# Mutations in a minibinder against a phage NinX family protein

The target is a NinX family phage protein from Enterobacteriaceae.

Target sequence: GHYFCRAGGNRPDGLNEPVTIIEKYRISILDQLTEWCVDAKGVSPIFDTRPLRAAMIVFLLMQEANNA

Starting binder sequence: MSNLVEILLKHGFSSDVVTEIVKIFKRVFKKSKNKKLTEEQLEEILEFLIDIVKGKKSPSEYEKDLEDLVSKNSGKIDPDMLKAFIFLLKDKL

Computed backbone of the complex, before any changes:
């Protein structure tokens, strides 16, 4: 299983919890040494030194594609 | 200059980033799956998100207000999209 919480159920706080979105939408994050490569189904990869920033951009692009 | 740019400048975002923020915001929110959002709806959403980013609302208020905003717009807005954009706005401050 995937473990995003410590010791049995720490919950994400508030509206800016990117880990929940990454898990729900199956966003892939890959270390490429000087930056992170982040992608998801149907979206071109985004490269960024901040992986969570790239993940949220990928998610928003996924939603734009689905809403077209 | 659009009203969205003016809203961001009014709230202290620098001119260097406001164009990028507005571009991403419009690409994501202007065309919903069911309906195209109006400019007035986009302005309302942006003002709401900025209030959250600036800490004018508590964490429990964020979730409740997000649900209210989604209901008000007849389910046009995915709350996960709002959460993602809030994160990006905080990153640009």
């Amino acid at each position: 299983g995937h473990y995003f919480c410590r010791a049995g159920g720490n919950r994400p706080d508030g509206l800016n919890e990117p880990v929940t979105i990454i898990e729900k939408y199956r966003i892939s994050i890959l270390d490429q040494l000087t930056e992170w490569c982040v992608d998801a189904k149907g979206v071109s990869p985004i490269f960024d030194t901040r992986p969570l920033r790239a993940a949220m951009i990928v998610f928003l692009l996924m939603q734009e594609a689905n809403n077209a | 200059m659009s009203n969205l740019v003016e809203i961001l400048l009014k709230h202290g975002f620098s001119s260097d980033v406001v164009t990028e923020i507005v571009k991403i915001f419009k690409r994501v929110f202007k065309k919903s799956k069911n309906k195209k959002l109006t400019e007035e709806q986009l302005e309302e959403i942006l003002e709401f998100l900025i209030d959250i980013v600036k800490g004018k609302k508590s964490p429990s208020e964020y979730e409740k207000d997000l649900e209210d905003l989604v209901s008000k717009n007849s389910g046009k807005i995915d709350p996960d999209m709002l959460k993602a954009f809030i994160f990006l706005l905080k990153d640009k401050l």

All structures, and all gains, losses and neutral effects described here, are computed rather than measured.

(1) The mutant combining Val28→Thr, Phe87→Tyr and Leu88→Trp underperforms the starting design in silico. Originally, Val28 rests on target Leu60, Phe87 on target Pro18, Leu52 and Met56, and Leu88 on target Arg53, Met56 and Ile57. The mutant cannot be placed reliably on the target, so its contacts are unknown. Added polarity or bulk may suit this largely hydrophobic surface poorly, but no single mutation can be blamed. The starting design is kept.

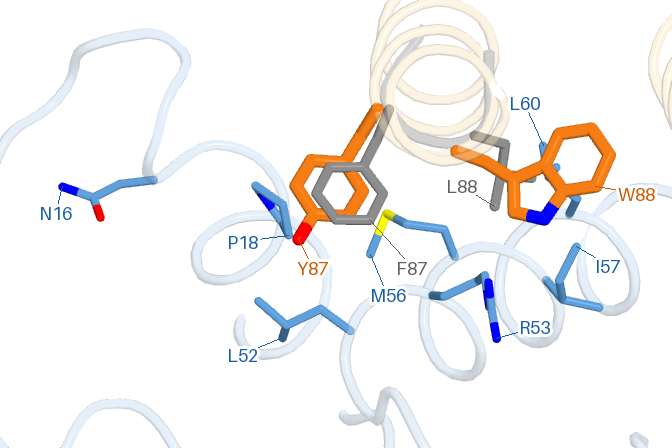
Phe87→Tyr and Leu88→Trp near target Pro18, Leu52, Met56 and Ile57, with old side chains in gray, new ones in orange and target residues in blue. These views use one predicted model apiece and draw its polar contacts as dashes; the text goes by what most predictions agree on, which may be fewer bonds.

(2) Glu63→Asn, in helix 4, is predicted to be neutral. The glutamate only grazes target Gly14, and the asparagine finds no lasting partner. Elsewhere, binder Pro59 gains contact with target Pro12, while binder Lys33 leaves target Asn67. The mutation is not retained.

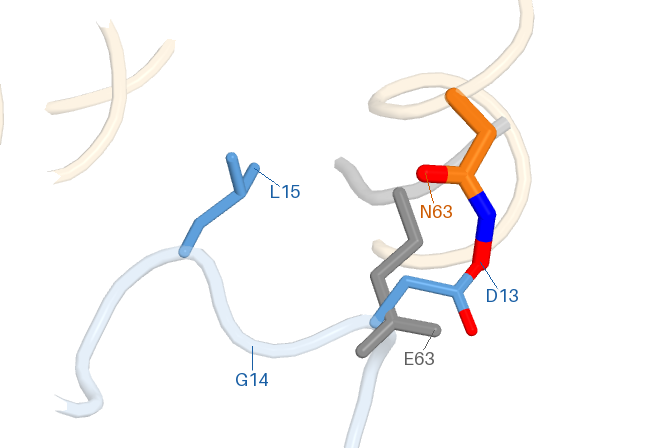
Glu63→Asn beside target Asp13, Gly14 and Leu15.

(3) With Ile24→Leu, in helix 2, predicted binding is stronger. The isoleucine has no persistent target contact, whereas the leucine reaches target Leu60. Moving the branch point one carbon outward probably lets an equally hydrophobic side chain meet the target helix. Binder Asp91 also gains packing against target Arg53. This mutant becomes the best design so far.

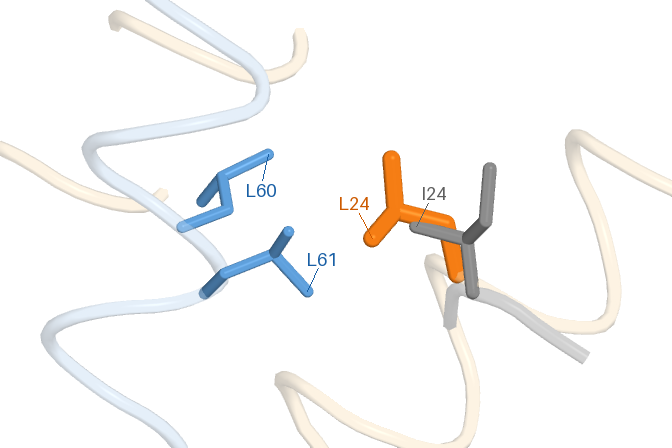
Ile24→Leu with target Leu60 and Leu61.

(4) Lys56→Gly is expected to leave affinity about unchanged. Neither residue at this loop position engages the target, and a new contact between binder Pro59 and target Glu17 brings no evident benefit. Lys56 stays.

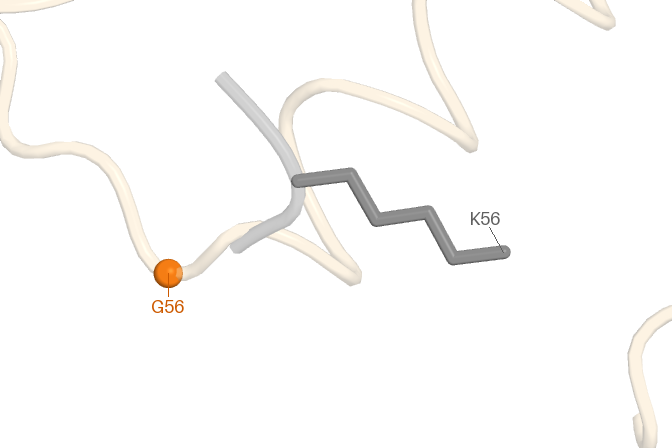
Lys56→Gly, with the old binder laid onto the new pose and no target residue close enough to draw.

(5) Thr19→Glu is predicted to be neutral and is not adopted. This helix 2 position makes no lasting target contact with either side chain, so the added charge has no partner across the interface.

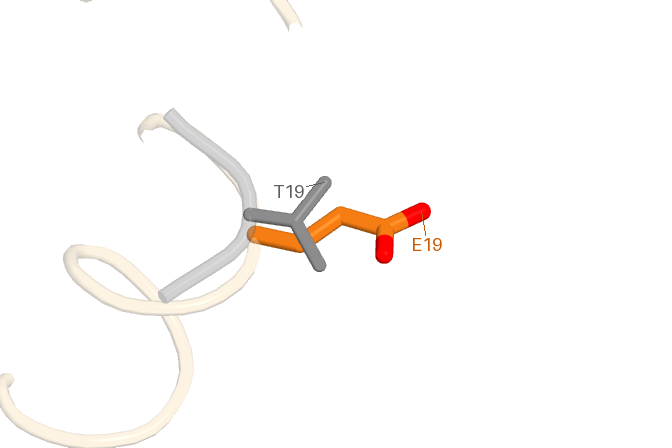
Thr19→Glu, with no target residue near enough to show.

(6) Together, Val28→Ala, Tyr62→Asn and Lys90→Gln perform about as well in silico as the best design so far. Ala28 keeps the valine's contact with target Leu60. At previously unengaged positions, Asn62 hydrogen-bonds to the backbone of target Asp13, and Gln90 to target Arg11 and Asp13. Binder Pro59 and Leu66 also meet this target loop, while binder Lys83 loses packing against target Glu17. The new hydrogen bonds may merely replace bonds to water. None of the mutations is kept.

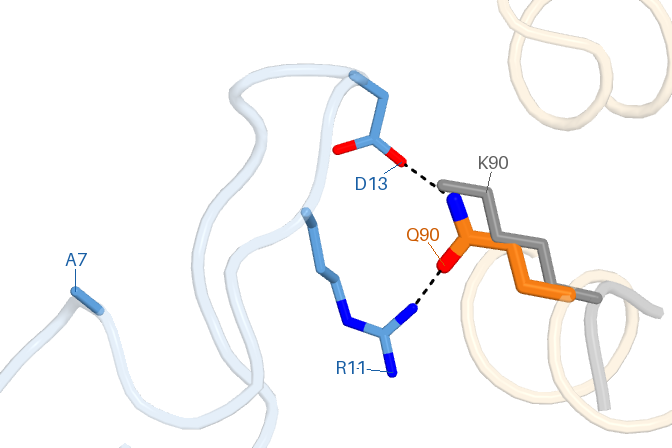
Lys90→Gln with target Arg11 and Asp13.

(7) Lys83→Phe, in helix 5, is predicted to be deleterious. The lysine lies against target Glu17 and forms a salt bridge with it. The phenylalanine spreads across target Asn16, Glu17, Pro18, Ile21 and Met56, and the binder shifts on the target. In this setting, the broader contact apparently fails to offset the lost charge pair and altered pose. The mutant is discarded.

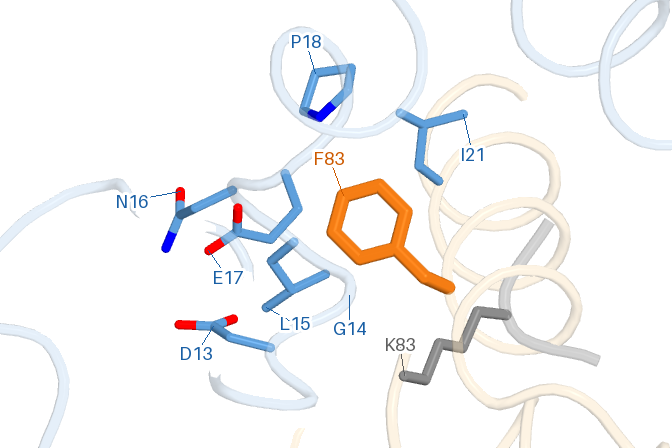
Lys83→Phe with target Asn16, Glu17, Pro18 and Ile21.

(8) The combination of Lys36→Pro, Pro79→Lys and Lys83→Phe outperforms the best design so far in silico. Phe83 again trades the salt bridge for contact with the same target residues, while positions 36 and 79 have no stable target contact before or after. Binder Lys33 gains target Ala68, and binder Met81 loses target Leu60. Because Phe83 alone underperforms, the other mutations evidently matter, although the contacts do not show how. Adding a proline to a loop and removing one from helix 5 may adjust the backbone. All three are carried forward.

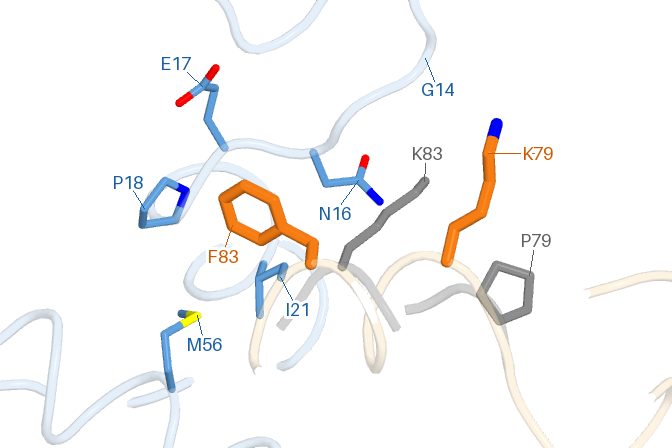
Lys83→Phe and Pro79→Lys near target Asn16, Glu17, Pro18, Ile21 and Met56.

(9) Tyr62→Leu with Phe87→Ser is expected to reduce affinity sharply. Tyr62 only brushes target Asp13 and Leu15, and the leucine loses even that. Phe87 covers target Pro18, Leu52 and Met56, whereas the small, polar serine hardly reaches Pro18 and Met56. Uncovering this hydrophobic patch is the likelier cause, though the mutations are not separated. Both are dropped.

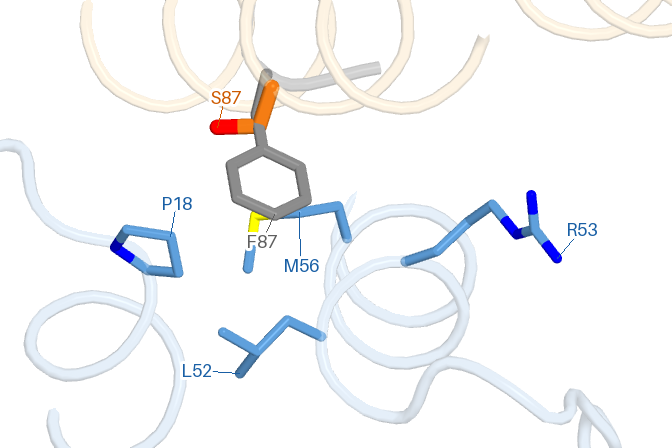
Phe87→Ser with target Pro18, Leu52, Arg53 and Met56.

(10) The mutant carrying Glu63→Ser, Met81→His and Asp91→Leu is predicted to be neutral. Position 63 loses a marginal contact with target Pro12. His81 keeps the methionine's contacts with target Phe59 and Gln63 and adds Leu60. Leu91 lies against target Arg53, giving up the aspartate's salt bridges to Arg50 and Arg53. Binder Lys33 leaves target Ala68, and binder Lys92 no longer sits near the like charge of target Arg53. Gains and losses may cancel, and the mutant is not retained.

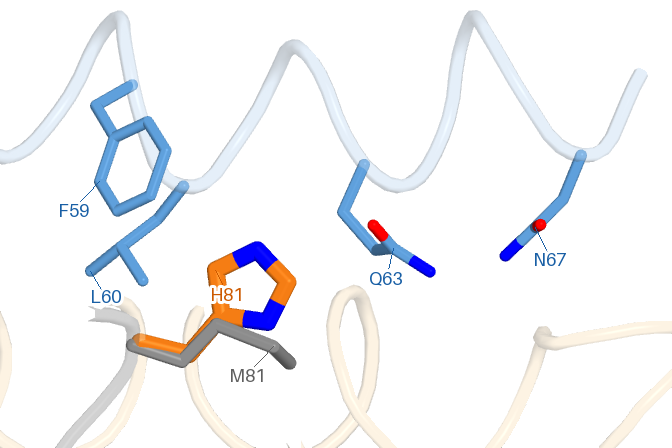
Met81→His with target Phe59, Leu60 and Gln63.

(11) Asp16→Lys is expected neither to help nor to hurt. The charge reversal falls at a helix 2 position that engages the target in neither form. Asp16 stays.

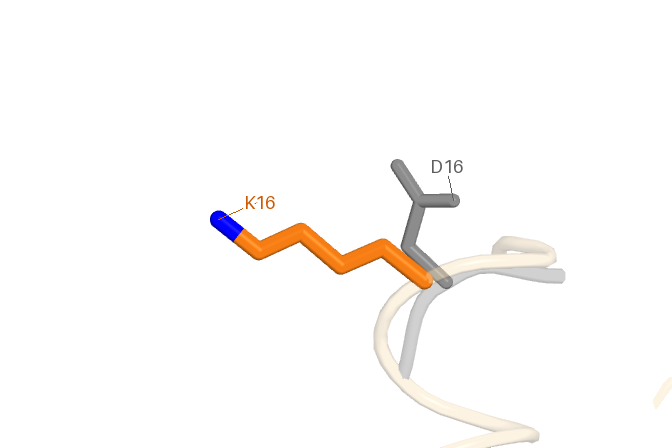
Asp16→Lys, with no target residue within drawing range.

(12) Pairing Met81→Thr with Phe83→Gln is predicted to be beneficial. Thr81 replaces the methionine's packing against target Phe59 and Gln63 with a hydrogen bond to Gln63. Gln83 gives up much of the ring's footprint, but keeps target Ile21, adds Leu15 and hydrogen-bonds to the backbone of Asn16. Binder Pro59 also gains target Pro12, and binder Tyr62 touches and hydrogen-bonds to target Asp13. Polar side chains plausibly suit these edges of the hydrophobic patch. Both mutations join the best design so far.

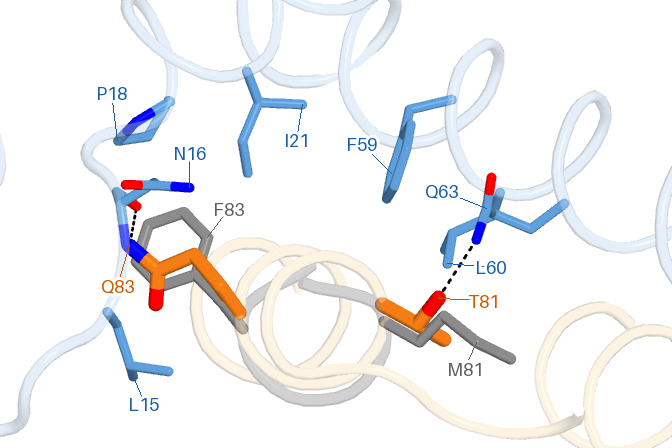
Phe83→Gln and Met81→Thr with target Leu15, Asn16, Ile21, Phe59 and Gln63.

(13) With Asp80→Gln, predicted binding is much weaker. The aspartate, in helix 5, forms a salt bridge with target Lys24, hydrogen-bonds to target Asn16 and Tyr25, and nestles against target Ile21, Tyr25 and Phe59. The longer, uncharged glutamine keeps the Tyr25 hydrogen bond and touches Ile21 and Phe59, but loses the Lys24 and Asn16 interactions. Binder Pro59 and Tyr62 also release target Asp13. The site appears to need a short, negatively charged side chain, and Asp80 is kept.

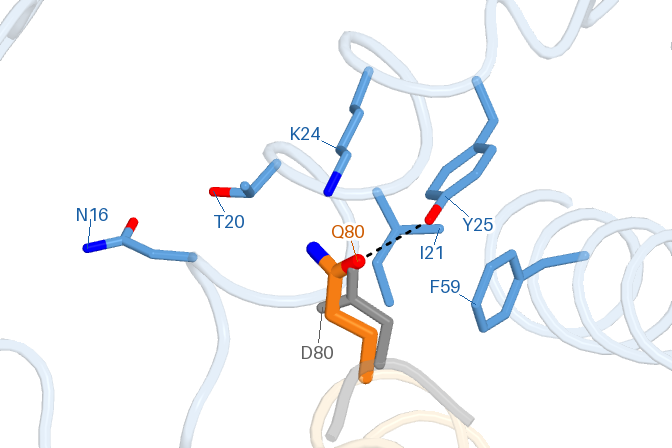
Asp80→Gln with target Asn16, Ile21, Lys24, Tyr25 and Phe59.

(14) The mutant with Arg27→Tyr, Lys76→Val and Ile86→Ala underperforms by a wide margin in silico. Tyr27 lies against target Leu61 and Glu64, but offers Glu64 a hydrogen bond in place of the arginine's salt bridge. Position 76 remains unengaged, and position 86 still only skims target Leu15. Binder Pro59 loses target Pro12 and Asp13, and binder Glu63 loses target Asp13. The missing salt bridge is a plausible cause, but the smaller Ala86 could also loosen the binder's own packing. None is adopted.

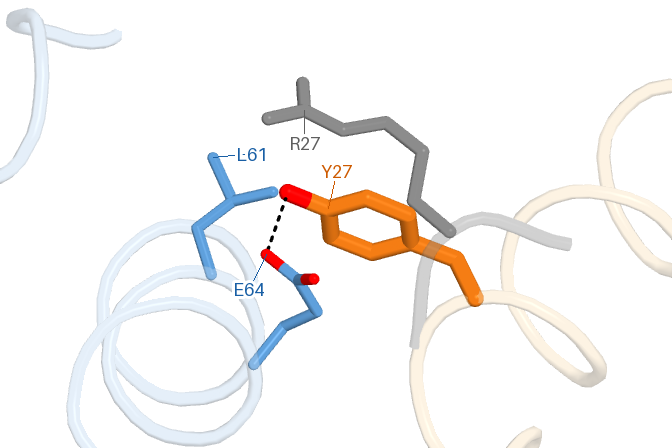
Arg27→Tyr with target Leu61 and Glu64.

(15) Lys33→His is predicted to be neutral. Like the lysine, the histidine touches target Ala68, and it adds hydrogen bonds to the backbone of target Asn67 and Ala68. This end of the target chain is probably too exposed and mobile for such bonds to matter much. Lys33 stays.

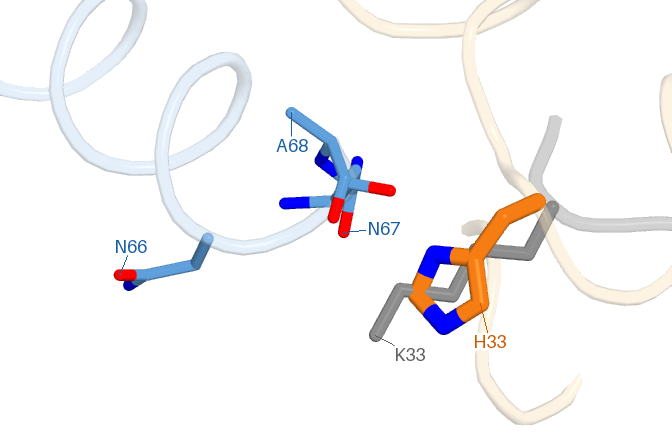
Lys33→His with target Asn67 and Ala68.

(16) Lys31→Ala, in helix 2, is expected to enhance affinity. The lysine makes no lasting target contact, while the alanine sits against target Glu64 and Asn67. A small, helix-favoring residue may let the two helices meet more closely than a long, flexible one does. The mutation is carried forward.

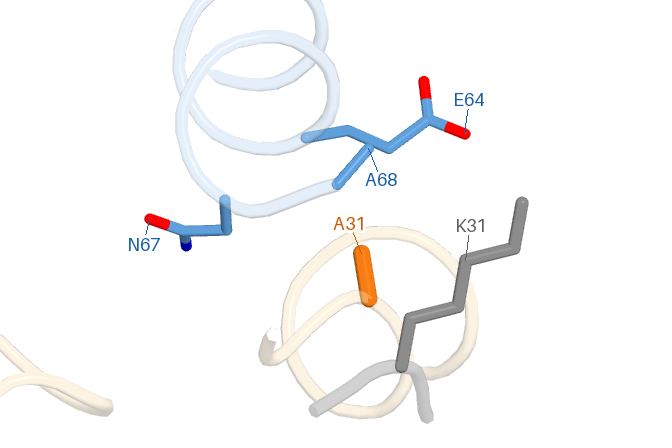
Lys31→Ala with target Glu64, Asn67 and Ala68.

(17) Gln83→Phe is expected to hurt binding. The ring contacts target Glu17, Pro18, Ile21 and Met56, but loses the glutamine's contact with target Leu15 and its hydrogen bond to the backbone of target Asn16. Binder Tyr62, Glu63 and Lys79 also lose interactions with target Asp13 or Leu15. This single mutation shows that glutamine is favored over phenylalanine in this background, perhaps because it holds the target loop better. Gln83 is kept.

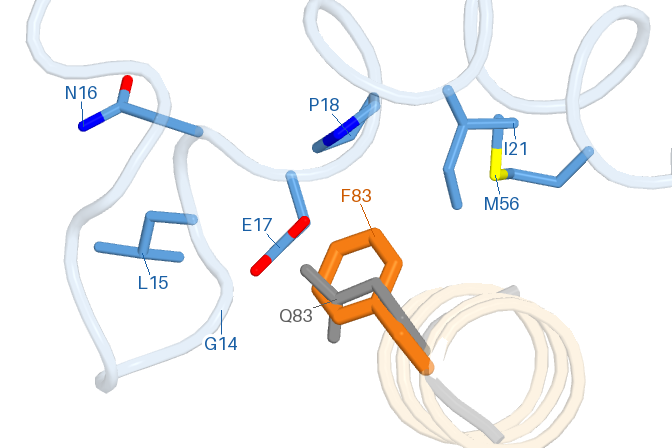
Gln83→Phe with target Leu15, Asn16, Glu17, Pro18, Ile21 and Met56.

The best design overall is mutant 16, which differs from the start by Ile24→Leu, Lys31→Ala, Lys36→Pro, Pro79→Lys, Met81→Thr and Lys83→Gln. Its predicted binding is far stronger than that of the starting design, and its interface is modelled with confidence.

Final binder sequence: MSNLVEILLKHGFSSDVVTEIVKLFKRVFKASKNKPLTEEQLEEILEFLIDIVKGKKSPSEYEKDLEDLVSKNSGKIDKDTLQAFIFLLKDKL

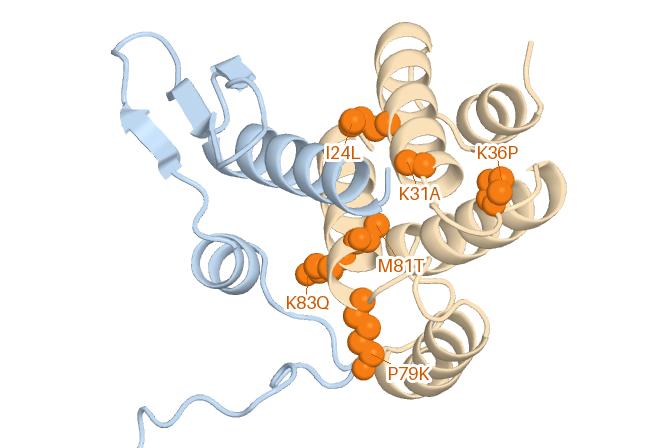
The final complex, with the target in pale blue, the binder in pale orange and side chains that differ from the start as orange spheres.

The predictions favor a hydrophobic center on binder helix 5, with Ala84, Phe85, Phe87 and Leu88 covering target Pro18, Leu52, Met56, Ile57, Phe59 and Leu60. Helix 2 extends this surface through Leu24, which finally rests on target Ile57, a small hydrophobic residue at 28 against target Leu60, and a compact Ala31 beside target Glu64 and Asn67.

Around this center, they favor matched polar groups. Binder Asp80, facing target Lys24, Asn16 and Tyr25, has the clearest support, followed by Gln83 at the backbone of target Asn16. Binder Arg27 pairs with target Glu64, and Thr81 with target Gln63, although both are tested only alongside other mutations. The salt bridges from binder Asp91 to target Arg50 and Arg53 appear more replaceable.

The predictions argue against removing the charge at binder position 80, restoring an aromatic ring at 83 in the final design, and combinations that replace Arg27 or put polar or bulkier residues at 87 and 88. They show little return from mutations at binder positions 16, 19 and 56, away from the interface, or from extra hydrogen bonds to the target's chain end.